The target was a DUF1292 domain-containing protein from Veillonella.

Target sequence: MATDAILDFYDALDFEIIDFDGYDTLFVELLDDGTYATVSDDDGHMPDTLDTPIVFNVYDDTDSFQWSVSLNDSHQLQALLEEHTSTEDFLNALQMIRTENIENYQ

Starting nanobody, numbered sequentially along the chain: QVQLQESGGGLVQAGGSLRLSCTTSGFTDDRYVVSWFRQAPGEEREFVGAISWSDGRTYYADSVKGRFTISRDNAKNTFYLQMNSLKTEDTAVYYCAARRMYFPRRSYLRDPDYWGQGTQVTVSS

In silico complex, binder last:
Amino acid sequence: MATDAILDFYDALDFEIIDFDGYDTLFVELLDDGTYATVSDDDGHMPDTLDTPIVFNVYDDTDSFQWSVSLNDSHQLQALLEEHTSTEDFLNALQMIRTENIENYQ
Amino acid sequence: QVQLQESGGGLVQAGGSLRLSCTTSGFTDDRYVVSWFRQAPGEEREFVGAISWSDGRTYYADSVKGRFTISRDNAKNTFYLQMNSLKTEDTAVYYCAARRMYFPRRSYLRDPDYWGQGTQVTVSS
């Protein structure tokens, strides 16, 4: 269950709540071509706290999954958005984290 | 400290034009959407339009499209609402407001963080 703190945090980052397969889901449009993202915990649900590990999931305009990246928590997401001034730069930074995560997996 | 101040309101005949100004201070970067809202007596405050500060992209409510134009003067930290073909229904207190923008496509739809004091526009028949 999401708290007011979670909802306020993500609203401040321009996310909205949508109904996605019967679940409240954190959602944001990324690009003019209909590319969008959702944020969830590892189980695909709304994170319970800002310290919960999260997944940033990217879809195209046909709702087809494109890629995802795990982040340590919602604070890391906020820091990345503050560091990268355009959506393109932000998405590139996420791809670098994704690549590092894959390379370090054993 | 972020501040917004509207000016340029007044009385105008229907069919006339008026330009409102929003003077800004205290912003440390251009990662904001600047919006205009209006509130008529007894009504809820309604969205009029917005401009993304960084790229100049604009958005308008259907009720004002084609009549109102938002612009900025970067040299003077001022945003404008040009109102043409005014109707009596446009009578309201007009507010400028700002919100920090992370994703430009929908940020103008979110509640602003900073508000001006408002300026009265009265359109007489």

All structures and binding outcomes were computational predictions, and none was measured experimentally.

## Mutant 1

R57Y+Y102I+R106K was made in the starting nanobody, the initial parent. Binder Y102, in CDR3, had rested against target A12, L13, L81 and E82 and hydrogen-bonded to E82. Binder R57 and R106 had formed salt bridges with target D32 and E16, respectively. The mutations were predicted to destabilize the complex severely. No reliable binding mode emerged, possibly because isoleucine lacked tyrosine's reach and hydroxyl, while position 57 lost its charge.

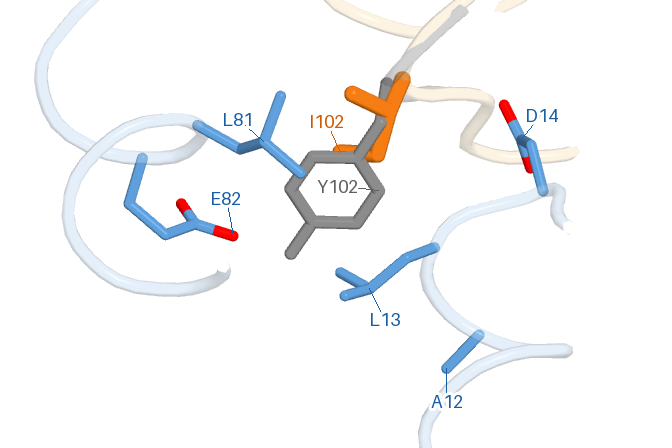
Y102I near target A12, L13, L81 and E82, with the old side chain gray, the new one orange and target residues blue. Here and below, any dashes link polar atoms that lie close in one sampled model; the text follows the consensus of the predictions, so the two can differ.

## Mutant 2

Y102N+F103L+R110I changed binder Y102 and its neighbor F103, which had contacted target D14 and the hydrophobic F15, V28, L30, L81 and F90. Binder R110 had paired with target D11. Strong destabilization was predicted. The nanobody could not be placed with confidence, and reduced nonpolar contact and the missing charge were both plausible causes.

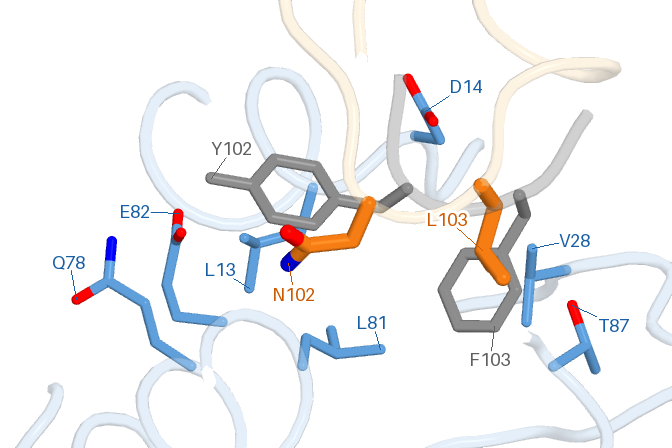
F103L and Y102N overlaid on the parent's pose, near target L13, V28, L81 and E82.

## Mutant 3

In R99F+S107W+R110D, both binder arginines had formed salt bridges with target D11. Binder R99 had also engaged target D14, which binder S107 only grazed. This combination was predicted to destabilize the complex greatly. Its contacts were uncertain, but removing positive charges and adding an aspartate beside an acidic patch probably turned attraction into repulsion.

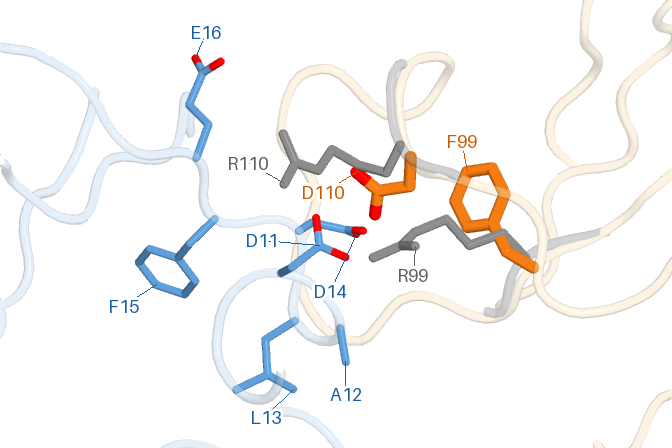
R110D and R99F superposed on the parent's pose, with target D11, D14 and E16.

## Mutant 4

R99G+Y102G+R110K replaced the same arginines facing target D11, along with the tyrosine spanning target A12, L13, L81 and E82. The predicted complex was much less stable and had no dependable geometry. Glycine offered no side chain for packing or charge pairing and may also have loosened CDR3.

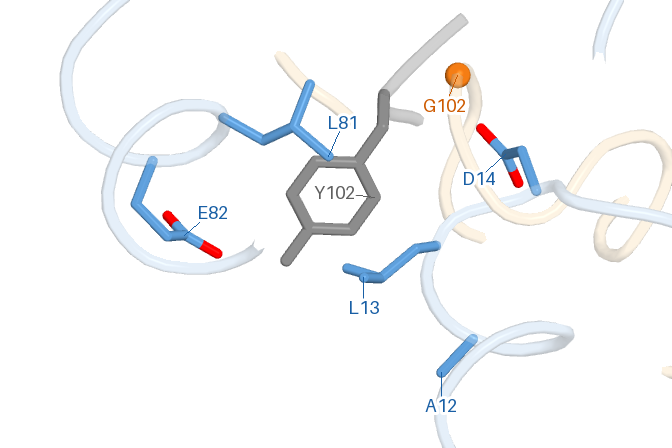
Y102G laid onto the parent's pose, beside target A12, L13, L81 and E82.

## Mutant 5

R99K+Y102K+S107I altered binder residues around target D14, including the tyrosine whose backbone had hydrogen-bonded to it. A large loss of stability was predicted, and no clear pose was found. Although lysine complemented the nearby acids in charge, it was probably a poor substitute for a ring lying against target L13 and L81.

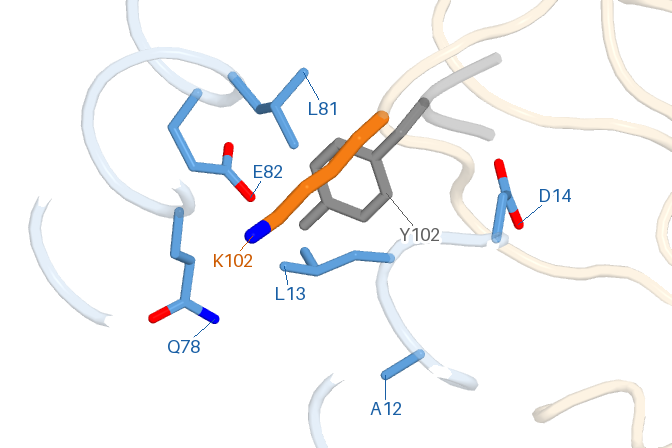
Y102K overlaid on the parent's pose, with target L13, D14, L81 and E82.

## Mutant 6

R31T+F103T+R105Y involved CDR1 and CDR3. Binder R31 had hydrogen-bonded to the backbone of target L81 and E82, binder F103 had covered the hydrophobic patch, and binder R105 had paired with target E29 and D32. The set was predicted to destabilize the complex sharply, leaving its arrangement unresolved. Threonine was likely too small and polar for the patch, and the lost charges may have contributed.

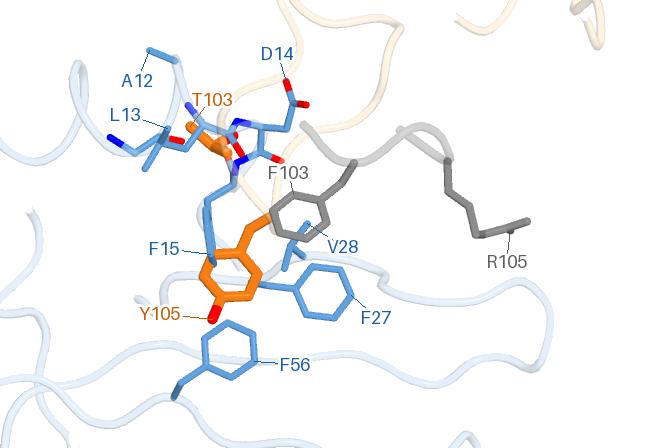
F103T and R105Y superposed on the parent's pose, near target L13, D14, F15 and V28.

## Mutant 7

R100G+F103Y+S107Q removed the arginine paired with target E82, added a hydroxyl to the ring in the hydrophobic patch, and lengthened a marginal residue near target D14. Predicted stability fell steeply. Without a trustworthy pose, the possible cost of burying that hydroxyl could not be separated from the loss of the salt bridge.

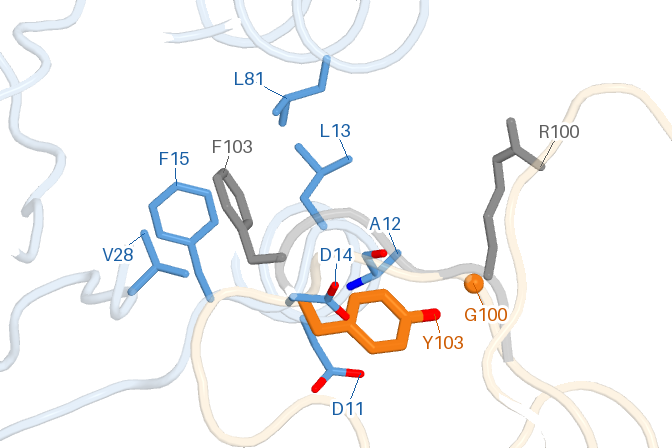
F103Y and R100G laid onto the parent's pose, with target D14, F15, V28 and L81.

## Mutant 8

W53A+Y102L+R106Y replaced a CDR2 tryptophan with no persistent contact, the tyrosine bonded to target E82, and the arginine lying against target E16 and E29. These changes were predicted to destabilize the complex markedly. The binding mode was undefined, and as in mutant 1, hydrophobicity alone may have been insufficient at binder position 102.

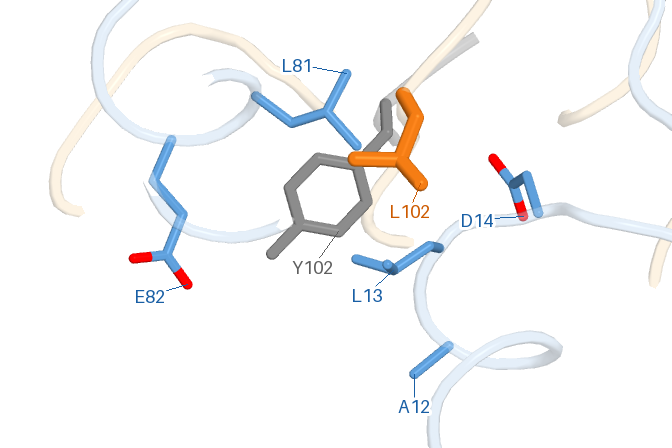
Y102L beside target A12, L13, L81 and E82.

## Mutant 9

S54G+P104L+Y108R affected peripheral residues. Binder S54 and Y108 had made no lasting contact, and binder P104 had only brushed target T87. The mutations were predicted to stabilize the complex, and this mutant became the parent.

In a shifted pose, binder R108 formed salt bridges with target D11 and D14 and hydrogen-bonded to the D11 backbone. Binder R105 also reached both aspartates, while binder R99 lost part of its hold on them. Binder L104 grazed target E29, and binder G54 made no steady contact. Added charge complementarity was the likeliest explanation, although introducing glycine and removing proline could also have reshaped the loops.

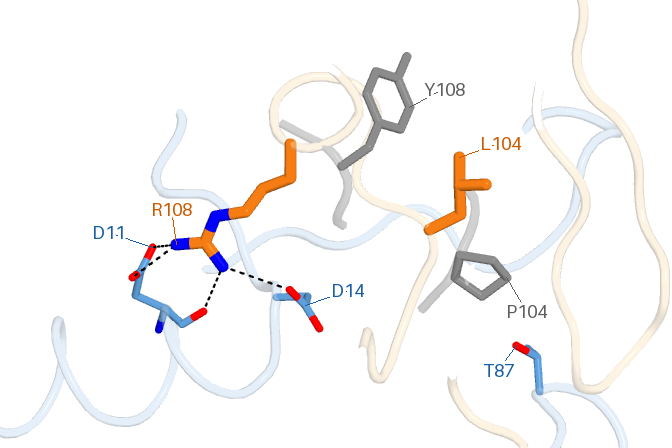
Y108R and P104L with target D11, D14 and T87.

## Mutant 10

R31K+W53R+F103L was made in the new parent. There, binder R31 had contacted target L81, H84 and T85, binder W53 had no regular partner, and binder F103 had lain against target F15, V28, L30, L81 and F90. Pronounced destabilization was predicted.

Binder L103 touched only target V28, L81 and T87, while binder K31 kept a hydrogen bond to the target H84 backbone. Binder R53 found no partner, and binder R105 and R108 each lost an interaction with target D11. Poorer seating of CDR3 was a possible cause, but no single mutation could be blamed.

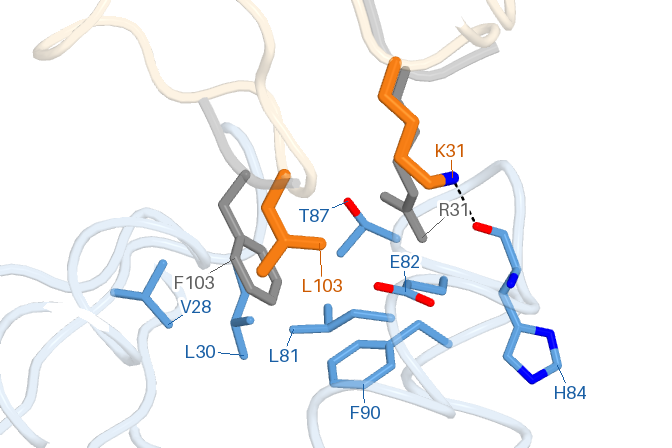
F103L and R31K near target V28, L81, E82 and H84.

## Mutant 11

In R57S+Y102V+R108Q, the outgoing binder residues had engaged the target L30 backbone, the surface around target L13 and E82, and target D11 and D14, respectively. The mutations were predicted to destabilize the complex, though not drastically.

The pose shifted, and binder S57 and Q108 made no persistent contacts. Binder V102 retained target L13, D14 and L81 but no longer reached A12 or E82. New contacts elsewhere, including binder W53 against target T85, apparently did not offset the shorter, uncharged side chains.

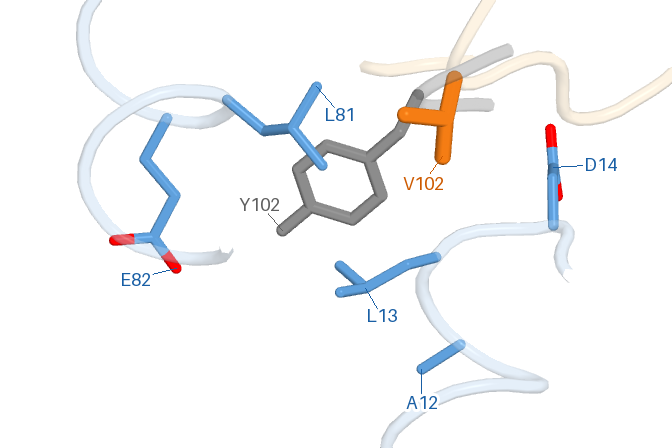
Y102V with target A12, L13, D14, L81 and E82.

## Mutant 12

S52L+Y102L+R108N changed a noncontacting CDR2 serine, the tyrosine bonded to target E82, and the arginine paired with target D11 and D14. The complex was predicted to be far less stable than the parent's. No credible pose remained, plausibly because leucine could not replace the tyrosine's hydroxyl, nor asparagine the arginine's charge.

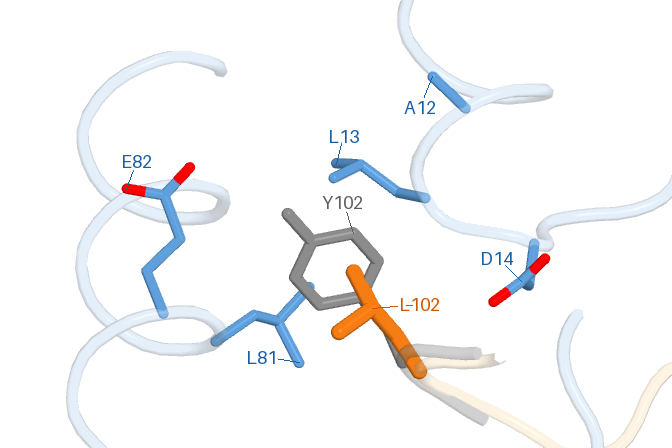
Y102L near target L13, D14, L81 and E82.

## Mutant 13

R31K+S52L+F103L replaced the arginine contacting target L81, H84 and T85, the noncontacting serine, and the phenylalanine in the hydrophobic patch. This combination was predicted to stabilize the complex and was carried forward as the parent.

Binder K31 hydrogen-bonded to the backbone of target L81, E82 and H84, near a helix end, where exposed carbonyls generally suit a positive side chain. Binder L103 sat against target F15, V28, L81 and F90, with its backbone bonded to target D14. Binder R57 regained its salt bridge to target D32 and binder D55 met target S86, although binder D29 approached the like-charged target E82.

Mutant 10 had differed only in carrying W53R instead of S52L, so the contrast traced to those CDR2 positions. Neither touched the target consistently, and direct contacts did not explain their influence.

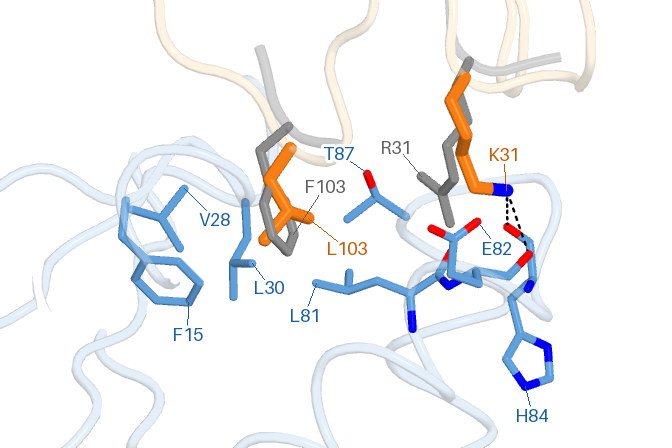
F103L and R31K with target F15, V28, L81, E82 and H84.

## Mutant 14

G54S+L103F+R106Y reverted the glycine skirting target T85 and S86 and the leucine in the hydrophobic patch, and replaced the arginine now paired with target E29. It was predicted to destabilize the complex substantially.

Binder F103 recovered the broad packing of the starting design, but binder Y106 made no steady contact. Binder D30, D55 and R57 lost interactions with target T85, S86 and T87, respectively. The missing salt bridge or a disturbed CDR2 therefore seemed a likelier cause than poor packing at position 103.

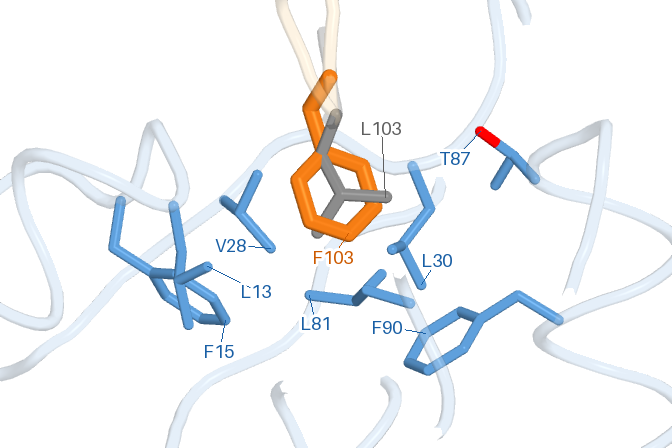
L103F among target F15, V28, L30, L81 and F90.

## Mutant 15

D30G+Y102L+R108G replaced binder side chains that had bonded to target T85, to target E82, and to target D11 and D14, respectively. The prediction was a major drop in stability, with no well-defined pose. As in mutant 12, losing both the tyrosine and the arginine probably weakened the grip of CDR3.

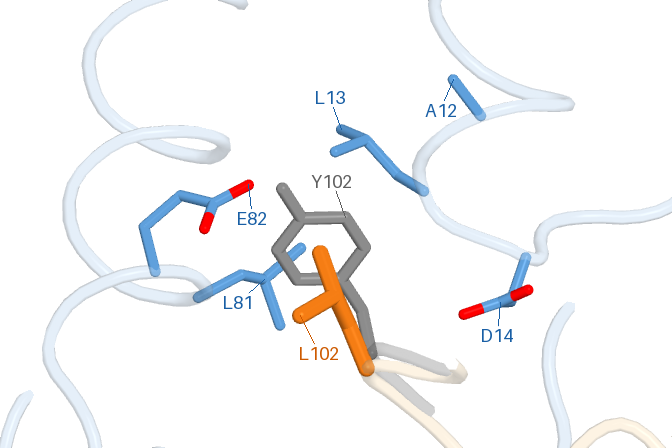
Y102L alongside target A12, L13, L81 and E82.

## Mutant 16

In D30T+Y59N+R105K, binder D30 and Y59 had hydrogen-bonded to target T85 and D32, respectively. Binder R105 had paired with target D11, lain along target D14 and E16, and bonded to the target F15 backbone. The mutations were predicted to destabilize the complex heavily, and new contacts could not be assigned. Lysine may have lacked arginine's reach and hydrogen-bonding capacity, and asparagine may have been too short to replace tyrosine.

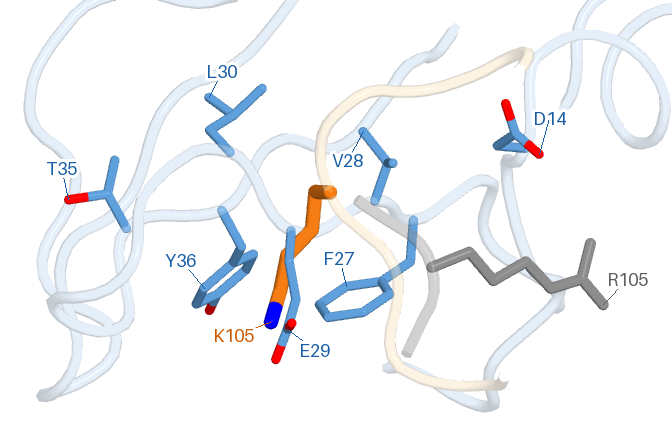
R105K overlaid on the parent's pose, near target D14, V28, E29 and L30.

## Mutant 17

Y59N+R106K+R108S altered the binder's partners for target D32, for target E29, and for target D11 and D14, respectively. Severe destabilization was predicted, and the nanobody's placement was uncertain. Weaker engagement of these acids was the probable reason, although the effect of the conservative lysine mutation was not isolated.

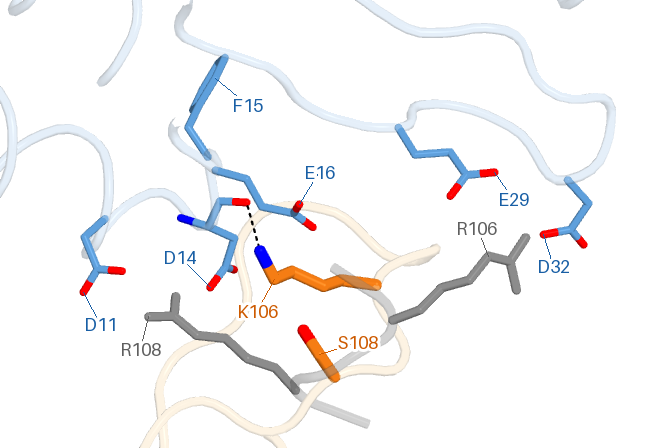
R106K and R108S with target D11, D14, E16 and E29.

## Mutant 18

R57K+R100G+R106Y replaced arginines paired with target D32, E82 and E29, respectively. Binder R57 had also hydrogen-bonded to target T87 and the L30 backbone. The set was predicted to destabilize the complex strongly. No convincing pose was obtained, consistent with a need for positive charge around the hydrophobic patch.

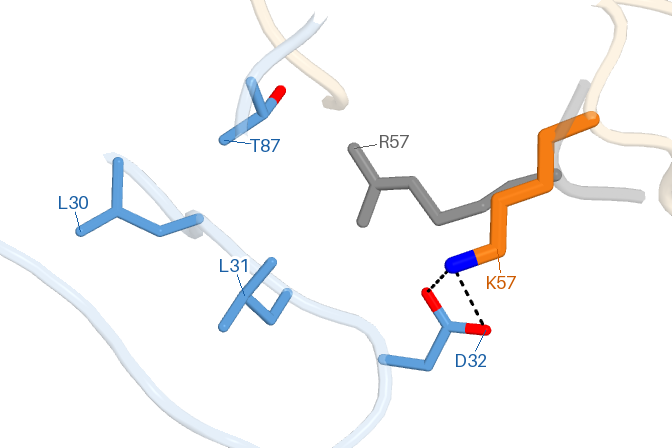
R57K beside target L30, L31, D32 and T87.

## Final design and target preferences

Mutant 13 was the best design overall. Its accumulated mutations, R31K+S52L+S54G+F103L+P104L+Y108R, were predicted to stabilize the complex greatly relative to the start, and its interface was modelled with confidence.

Final sequence: QVQLQESGGGLVQAGGSLRLSCTTSGFTDDKYVVSWFRQAPGEEREFVGAILWGDGRTYYADSVKGRFTISRDNAKNTFYLQMNSLKTEDTAVYYCAARRMYLLRRSRLRDPDYWGQGTQVTVSS

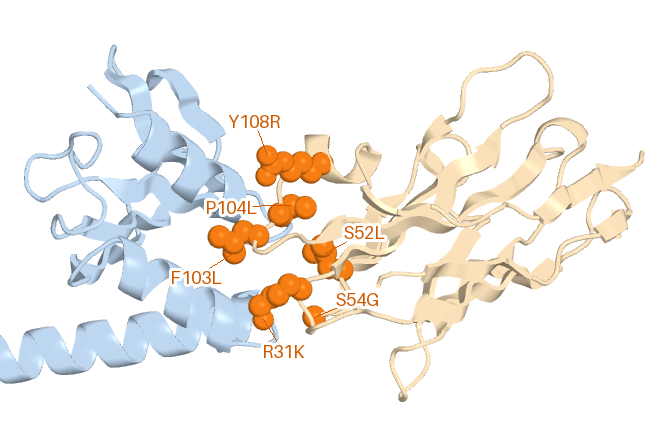
The final complex, with the target pale blue, the binder pale orange and side chains differing from the start as orange spheres.

The predictions favored a hydrophobic CDR3 center surrounded by positive side chains. Because mutations always came in groups, individual preferences remained inferences. Tyrosine suited binder position 102, covering target A12, L13 and L81 while bonding to target E82, and every mutant that replaced it fared worse. Position 103 accommodated leucine or phenylalanine against target F15, V28, L81 and F90, depending on the accompanying residues.

Around this center, the predictions favored binder arginines at 105 and 108 for target D11 and D14, at 106 for target E29, at 100 for target E82, and at 57 for target D32, supported by binder Y59. A lysine or arginine at binder position 31 suited the target backbone around L81, beside the hydrogen bond from binder D30 to target T85. The predictions argued against replacing binder Y102, making position 103 polar, neutralizing or reversing the interface charges, or assuming that lysine could stand in for the arginines that formed salt bridges.